# Substitutions in a minibinder against phosphoglycolate phosphatase

Target, phosphoglycolate phosphatase: MIRAVIVDVDDTLCMTEAASFALENEVLARMGRAPMTRPVHLATWGEPLLDAMPHRSPGLDLGRFAELFPGLHQRYLADGRLDVIPPENLEALDRLVEDGHTILLLTSRTEAEVRHLLEPDHVLAGRITGAYHQGNTRFRKPDPRVFDELLAETGFRPEQCVYVGDSPGDAVAAGGAGIRFVACLQSGVRRLDEFDPRYLTAAVDTFPEIIELGTLRPGERQKPHRGVRRAAARAAPSD

Starting minibinder, 73 residues: MDEFIEKVVDEVEFVFSNTSDERLLELARRLRELLEEYEERGGSDDEELEEQMRELDEEMMDLLRSKSKAREQ

Predicted complex (target, then binder):
């Protein structure tokens, strides 16, 4: 029975590519430049920003961009426009908690990059139990040992966990740790064919669809690759 | 901290987070070292250190601009 739902932040819980696309285009607009199209942004998404921008806006004055971007980034962050969580994703977290799951974050972000999501007044405060990031993990995805601190601190076994993420590296890390992986394609950054199917338990088009997966439903066993009876899972103790 | 120092702090963090270019990273590293020396020396009274920071900042901005122009071709 799955007890812990581990969730990636970027392009899984938060629509990070879409927010960055909007911010970068606003900087371009302040520079008098045409906005980029989303396919152009996606083509280099994942590359460092200063490496990607010359491809995204050929002829861009990168020095001027570097001068303008930090201030606008800070304003987007302050206005809640940078780490945008779709309302339906928050509602899905509430349903998972109601169904008895522990919600944990596991992200490649630094502590500084995730700090505001963890503040007591943030919308996530009542929805997550803990968070793991570069500041409190010894290893990085796709290394499966990225889960070591989470597993040791919570006491959950790998088979009691599912990791929901958007990238092949997420899937490789989970697979190596013996943790089921669900690909979330909601952001539009990745296609299903980019994943090795050996590392996938399931894929969903939107984050809320994870609630309907047999893997996560109370009293159900994962159907495609388990011999565990559904009725036996529901006989689990009332805690 | 005066406006120039705050600008350099922001730029250094921005560069470290947003490029794989080793020359930019080296310039950012050297600026960070000068910022640390600036703080250790009590700040605004060290004109020589501020001048070194201004020279490195200008070099970093020139490198950024050169990357933009090279890609136009």
């Amino acid at each position: 029975m799955i007890r812990a739902v581990i969730v990636d932040v970027d392009d899984t819980l938060c629509m990070t590519e879409a927010a960055s696309f909007a911010l970068e285009n606003e900087v371009l607009a302040r520079m008098g430049r045409a906005p980029m199209t989303r396919p152009v942004h996606l083509a280099t998404w994942g590359e460092p920003l200063l490496d990607a921008m010359p491809h995204r806006s050929p002829g861009l004055d990168l020095g001027r961009f570097a001068e303008l971007f930090p201030g606008l980034h800070q304003r987007y962050l302050a206005d809640g426009r940078l780490d945008v969580i779709p309302p339906e994703n928050l509602e899905a977290l509430d349903r998972l908690v109601e169904d008895g799951h522990t919600i944990l974050l596991l992200t490649s972000r630094t502590e500084a990059e995730v700090r505001h999501l963890l503040e007591p007044d943030h919308v996530l405060a009542g929805r997550i139990t803990g968070a793991y990031h570069q500041g409190n993990t010894r290893f990085r995805k796709p290394d499966p040992r990225v889960f070591d601190e989470l597993l040791a601190e919570t006491g959950f076994r790998p088979e009691q966990c599912v990791y929901v993420g958007d990238s092949p590296g997420d899937a490789v890390a989970a697979g190596g740790a013996g943790i089921r992986f669900v690909a979330c394609l909601q952001s539009g950054v990745r296609r299903l064919d980019e994943f090795d199917p050996r590392y996938l338990t399931a894929a969903v088009d939107t984050f809320p669809e994870i609630i309907e997966l047999g893997t996560l439903r109370p009293g159900e066993r994962q159907k495609p690759h388990r011999g565990v009876r559904r009725a036996a899972a529901r006989a689990a103790p009332s805690d | 901290m005066d406006e120039f120092i705050e600008k350099v702090v922001d730029e250094v963090e921005f560069v470290f987070s947003n490029t794989s270019d080793e020359r930019l990273l080296e310039l950012a590293r050297r600026l960070r070292e000068l910022l640390e020396e600036y703080e250790e020396r009590g700040g605004s009274d060290d004109e020589e250190l501020e001048e070194q920071m201004r020279e490195l900042d200008e070099e970093m901005m020139d490198l950024l601009r050169s990357k933009s122009k090279a890609r136009e071709q």

The site lay between Pro48 and Pro70 of the target. It offered a hydrophobic patch (Leu49, Leu50, Ala66, Phe69 and Pro70), acidic side chains (Asp51, Asp61 and Glu67) and a loop running from Pro58 to Asp61. The three-helix binder met it with helix 1, the following loop and helix 3.

All structures here were computed, and each outcome reflects a prediction rather than a measured affinity. Every round was compared with the template, the best design up to that point.

## Round 1: L64V, S68Y and R71F

All three substitutions lay in binder helix 3. Leu64 had rested against target Leu50, Leu62 and Gly63, Ser68 had hydrogen-bonded to the backbone of target Leu60 and Leu62, and Arg71 had hydrogen-bonded to target His55.

The combination was predicted to be severely damaging, and the variant could not be placed reliably on the target. Tyrosine may have been too bulky so close to the target backbone, but valine's shorter reach or the loss of arginine's hydrogen bond could also have mattered.

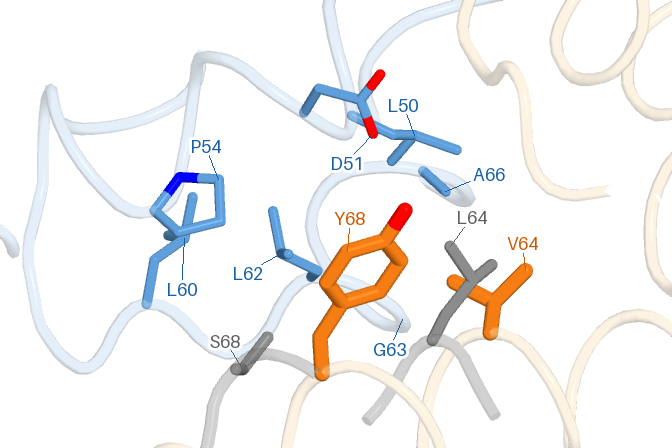
S68Y and L64V near target Leu50, Leu60, Leu62 and Gly63, with old side chains in gray, new ones in orange and target residues in blue. In every panel, a dashed line is a polar contact in that particular model; the description keeps to bonds found in a majority of the models.

## Round 2: L64H, R65M and E72D

Binder Leu64 changed along with Arg65, which had grazed target Asp61 and Gly63, and Glu72, which had leaned on target Gly59.

Computed binding fell sharply, and no dependable binding mode emerged. A polar histidine ring plausibly fitted poorly beside two target leucines, although its effect could not be separated from the other changes.

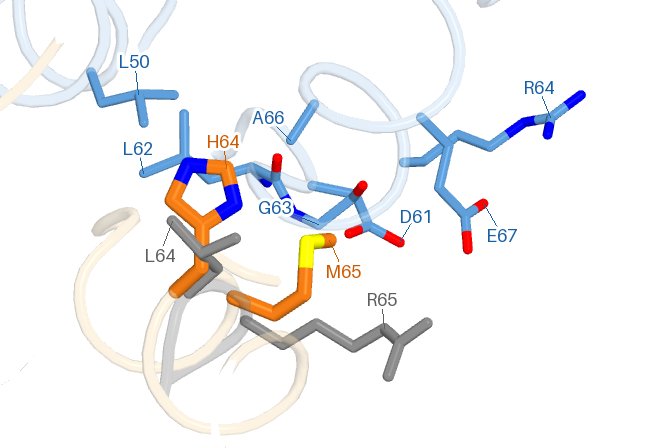
L64H and R65M near target Leu50, Asp61, Leu62 and Gly63, with the variant overlaid on the template's pose.

## Round 3: R65G, K67R and R71Q

Binder Arg65 had only brushed the target, Lys67 had lightly touched target Leu62, and Arg71 had bonded to target His55.

These substitutions were predicted to destabilize the complex. Arg67 formed a salt bridge with target Asp51, but Gly65 made no lasting contact, and Gln71 touched target Pro54 instead of His55. The new ion pair apparently did not make up for the losses, which may have included helix stability, since glycine favors helices less than arginine does.

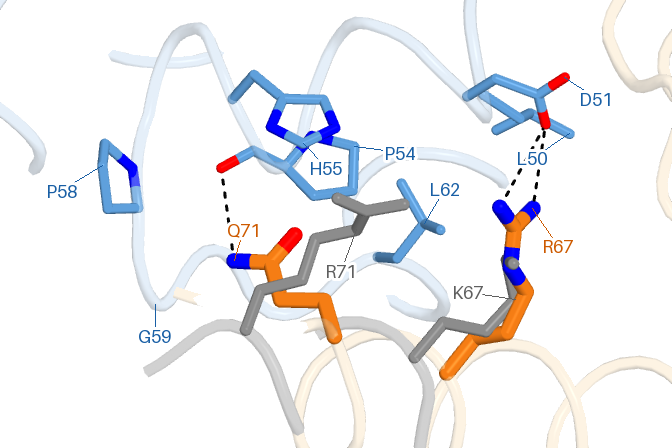
R71Q and K67R near target Asp51, Pro54, His55 and Leu62.

## Round 4: T19H

Thr19, in the binder loop after helix 1, had lain against target Leu50 and hydrogen-bonded to target Asp51.

Histidine alone was predicted to be highly deleterious, leaving the binder's position uncertain. Its ring probably could not reproduce the short hydrogen bond from threonine's hydroxyl in the space available.

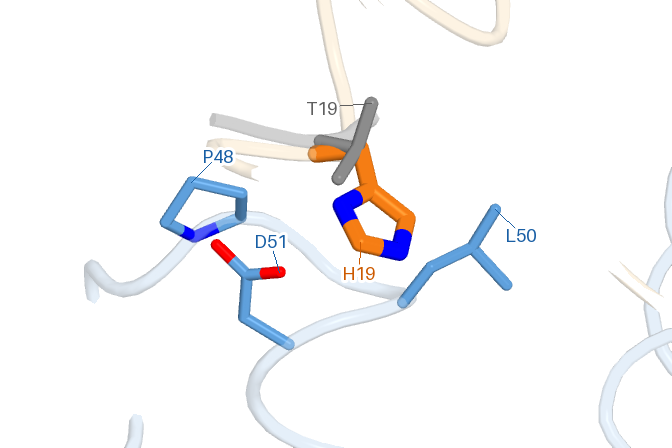
T19H beside target Pro48, Leu50 and Asp51.

## Round 5: D21N, R65H and E72Q

These binder positions were peripheral. Asp21 had skirted target Asp51, Arg65 had grazed target Asp61 and Gly63, and Glu72 had touched target Gly59.

Computed binding went down steeply, with no trustworthy model of the complex. The sparse original contacts did not explain so large an effect.

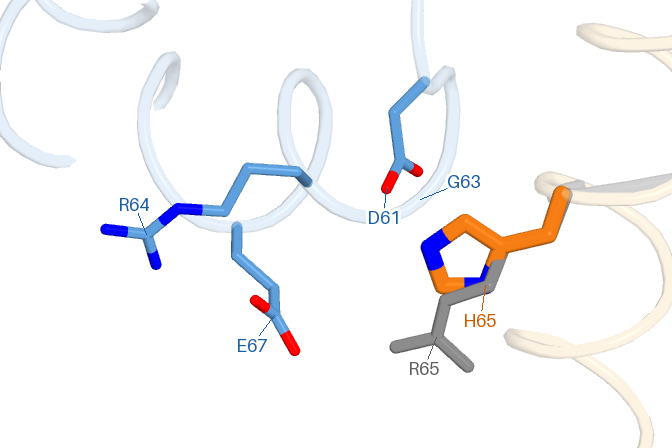
R65H near target Asp61, Gly63 and Glu67, with the variant superimposed on the template's pose.

## Round 6: E33P

Glu33 sat in binder helix 2 and had no persistent contact with the target.

Proline was predicted to be neutral, and the template stayed unchanged. Pro33 also remained clear of the target, while binder Lys67 settled against target Leu62. Distance from the site probably explained the tolerance, though proline can disrupt a helix and this result did not establish that folding was unharmed.

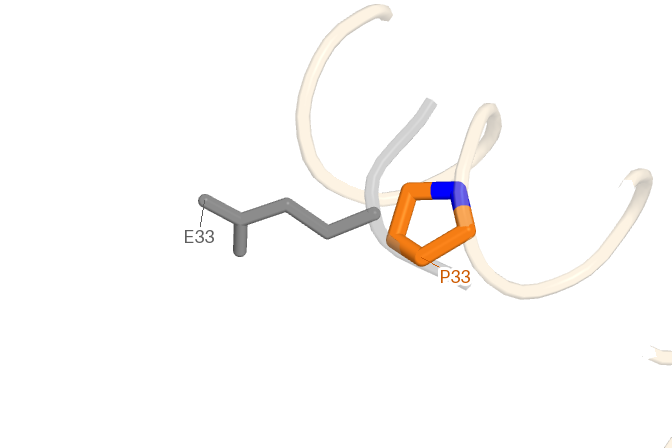
E33P, with no target residue near enough to be drawn.

## Round 7: F14Y

Phe14, in binder helix 1, had filled the hydrophobic patch formed by target Leu49, Leu50, Ala66, Phe69 and Pro70.

Adding one hydroxyl was predicted to destabilize the complex severely, and no reliable arrangement was found. The patch probably lacked room for the longer side chain or a partner for its polar tip. Burying a hydroxyl is costly unless new hydrogen bonds replace those it made with water.

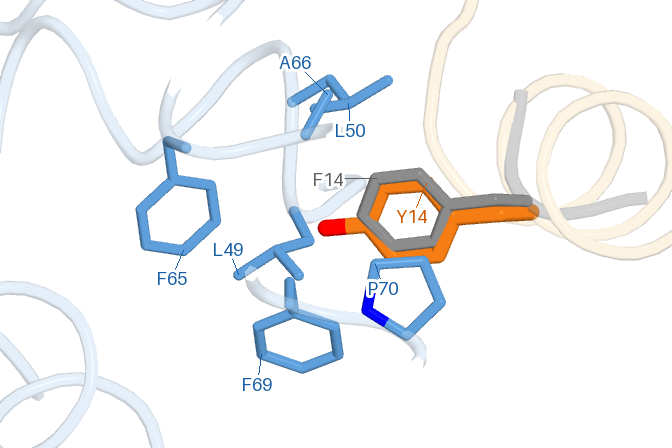
F14Y among target Leu49, Leu50, Ala66, Phe69 and Pro70.

## Round 8: S20P

Binder Ser20 had hydrogen-bonded to target Asp51 through both its backbone and its side chain.

The prediction for proline was strongly deleterious, without a credible bound structure. Proline has neither a backbone NH nor a hydroxyl, so it most likely removed both bonds at once.

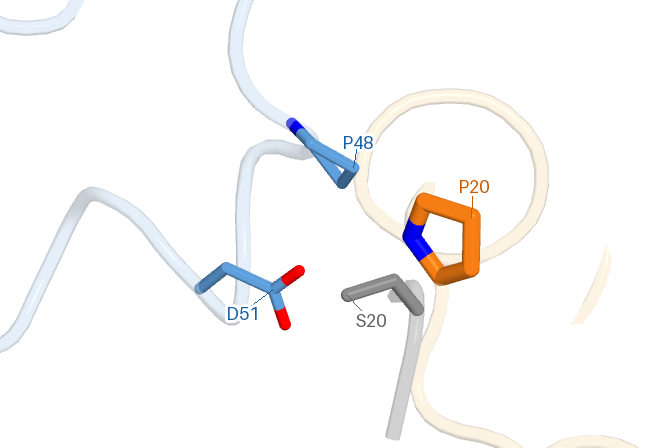
S20P beside target Pro48 and Asp51, with the variant placed onto the template's pose.

## Round 9: N18Q, S20T and S68D

Binder Asn18 had nestled against target Leu49 and Leu50, making backbone-to-backbone hydrogen bonds with both. Ser20 had held target Asp51, and Ser68 had bonded to the backbone of target Leu60 and Leu62.

Together the changes were predicted to be very damaging. Thr20 kept both bonds to target Asp51, and Gln18 kept the backbone bond to Leu50 but reached Leu49 through its side chain. Asp68 exchanged serine's bonds for one to the backbone of target Asp61. A carboxylate beside that acidic residue may have been unfavorable, as may the longer side chain at position 18.

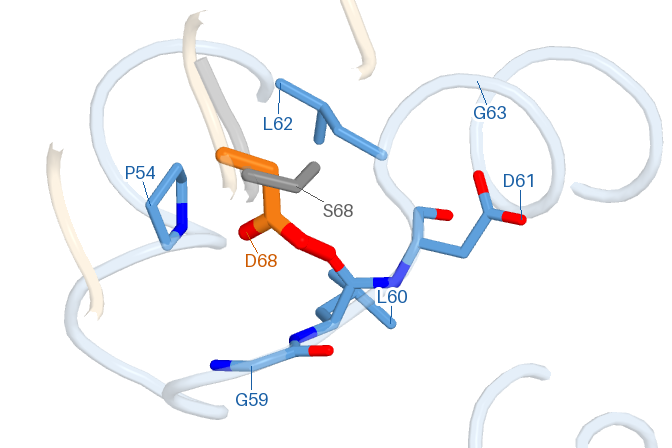
S68D near target Gly59, Leu60, Asp61 and Leu62.

## Round 10: E40D, E58R and S68G

Binder Glu40, in helix 2, and Glu58, in helix 3, had made no steady contacts. Ser68 had pressed against target Asp61 and Leu62 while bonding to the nearby backbone.

This set was predicted to stabilize the complex, and it became the template. Asp40 and Arg58 stayed off the target, and Gly68 only skimmed target Pro54, Gly59, Leu60 and Leu62. Binder Lys67, however, gained a salt bridge with target Asp51 and packed against Asp51 and Leu62. Removing the serine side chain may have let helix 3 reseat, while Arg58 may have made the binder's charge better suited to an acidic site. No substitution was tested alone, so the credit remained shared.

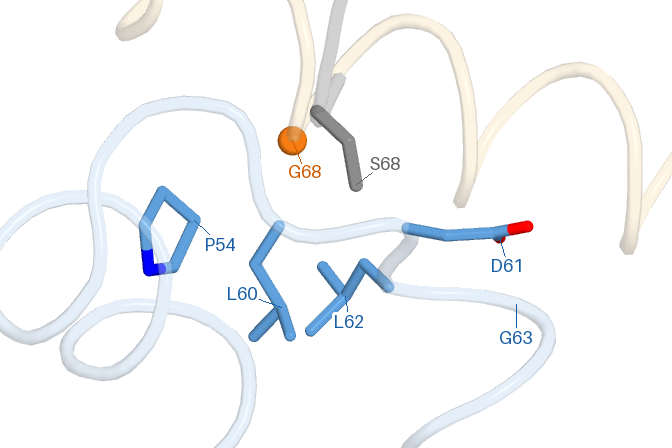
S68G near target Pro54, Leu60, Asp61 and Leu62.

## Round 11: F14I, M61R and L64K

In the new template, binder Phe14 occupied the hydrophobic patch, Met61 lay on target Gly63, and Leu64 touched target Leu50, Leu62 and Gly63.

Computed binding dropped drastically, and the variant found no well-defined position. Two nonpolar contact residues had become charged, which probably made them costly to bury. Isoleucine's shape may also have contributed.

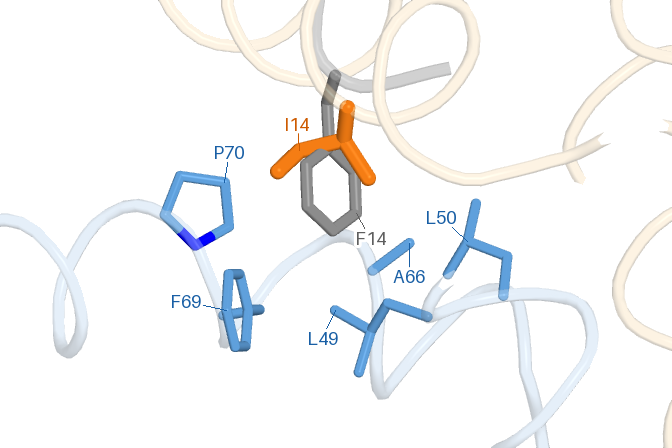
F14I among target Leu49, Leu50, Ala66, Phe69 and Pro70.

## Round 12: R71K

Binder Arg71, near the end of helix 3, no longer held a steady contact in this template.

Lysine was predicted to be tolerated, with no clear gain, and was not kept. It packed against target Pro54 and His55. This edge of the site seemed to accept either long, positive side chain.

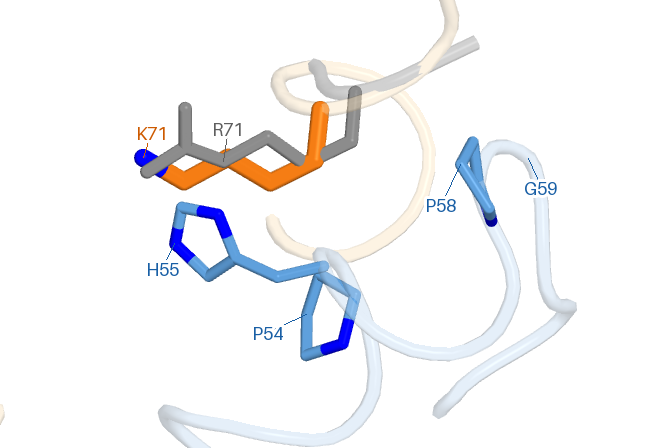
R71K near target Pro54, His55, Pro58 and Gly59.

## Round 13: N18Q, M61R and K67V

Binder Asn18 had paired with the backbone of target Leu49 and Leu50, and Met61 had touched target Gly63. Lys67 had bridged to target Asp51 while resting on Leu62.

The trio was predicted to be markedly deleterious. Gln18 again traded a backbone bond for a side-chain bond, and Arg61 gained a salt bridge with target Glu67. Val67 still touched target Leu62 but could not pair with Asp51. That lost ion pair and the recurring N18Q were both plausible causes.

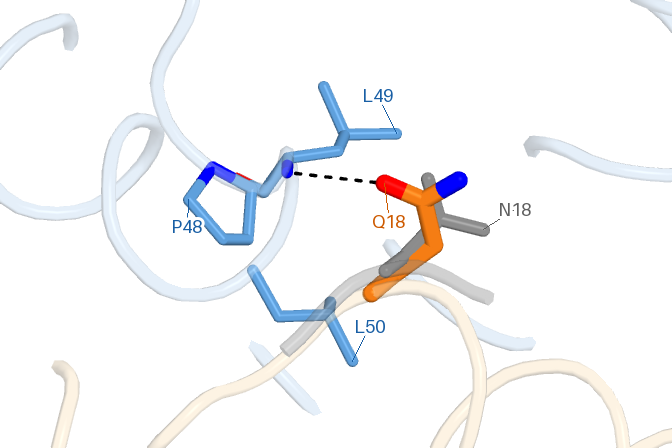
N18Q beside target Pro48, Leu49 and Leu50.

## Round 14: L64I

Binder Leu64 had fitted against target Leu50, Leu62 and Gly63.

Its isomer was predicted to destabilize the complex greatly. Ile64 touched target Leu62 and Ala66 instead. Binder Arg65 lost a salt bridge it had made with target Asp61 in the template, and Lys67 lost its packing on target Asp51 and Leu62. Isoleucine branches closer to the backbone, which may have displaced helix 3 and disturbed these neighbors.

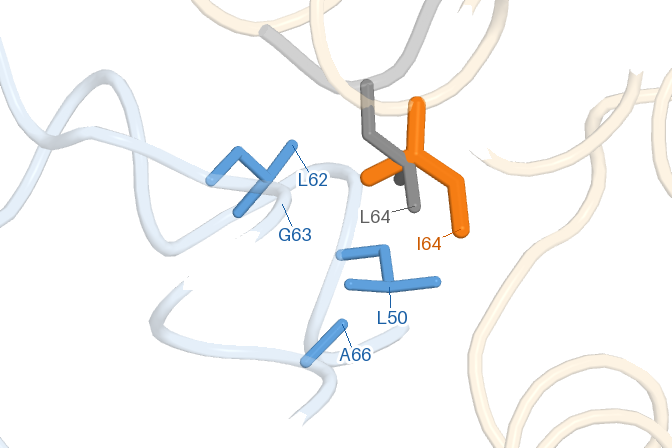
L64I near target Leu50, Leu62, Gly63 and Ala66.

## Round 15: E72K

Glu72, the binder's penultimate residue, had no lasting target contact in this template.

Computed binding went down with the charge reversal. Lys72 reached target Gly59, but binder Lys67 lost its salt bridge with target Asp51, and binder Glu11 came close to the like-charged target Glu67. The substitution seemed to shift the interface, exchanging a useful ion pair for a minor contact.

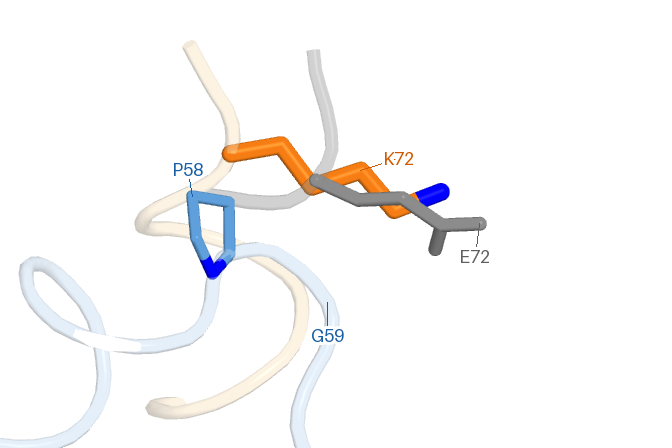
E72K near target Pro58 and Gly59.

## Round 16: F14L

Binder Phe14 had contacted target Leu49, Leu50, Ala66, Phe69 and Pro70.

Leucine was predicted to be beneficial and was carried forward. It retained all these partners except Leu49, although binder Leu64 lost touch with target Leu50. In helix 1, binder Lys7 gained a salt bridge with target Glu67, and Asp10 packed on target Pro70. A smaller nonpolar side chain probably let the helix settle closer, consistent with the predicted harm from the larger, more polar tyrosine.

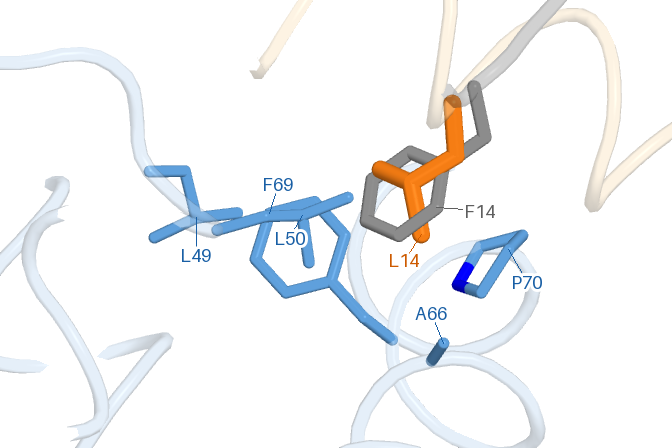
F14L among target Leu49, Leu50, Ala66, Phe69 and Pro70.

## The final design

The best design carried F14L, E40D, E58R and S68G. Its predicted binding was far better than that of the starting design, and its interface was modelled with confidence.

Final sequence: MDEFIEKVVDEVELVFSNTSDERLLELARRLRELLEEYEDRGGSDDEELEEQMRELDREMMDLLRSKGKAREQ

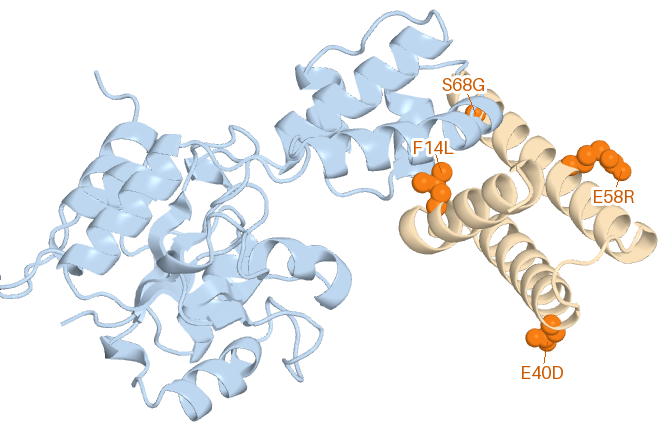
The final complex, with the target in pale blue, the binder in pale orange and the side chains that differ from the start as orange spheres.

## What this target wants from a binder

The predictions favored closely fitted nonpolar side chains at two binder positions. At 14, facing the target's hydrophobic patch, leucine outperformed phenylalanine, and tyrosine was strongly disfavored. At 64, against target Leu62 and Gly63, even isoleucine could not replace leucine. Nearby, Met61 supplied packing on target Gly63 and Glu67.

They also favored keeping binder Asn18, Thr19 and Ser20, which hydrogen-bonded to the backbone of target Leu50 and to Asp51. Histidine at 19 and proline at 20 were the clearest things to avoid there. Position 68 appeared to suit a very small residue, though that evidence came only from combined substitutions.

Around this core, the best model paired binder Lys7, Arg65 and Lys67 with target Glu67, Asp61 and Asp51, respectively, while position 71 accepted arginine or lysine. Added positive charge was not favored everywhere, as E72K showed, and a new salt bridge did not guarantee a better prediction. The favored changes preserved the core while allowing neighboring residues to reach the target.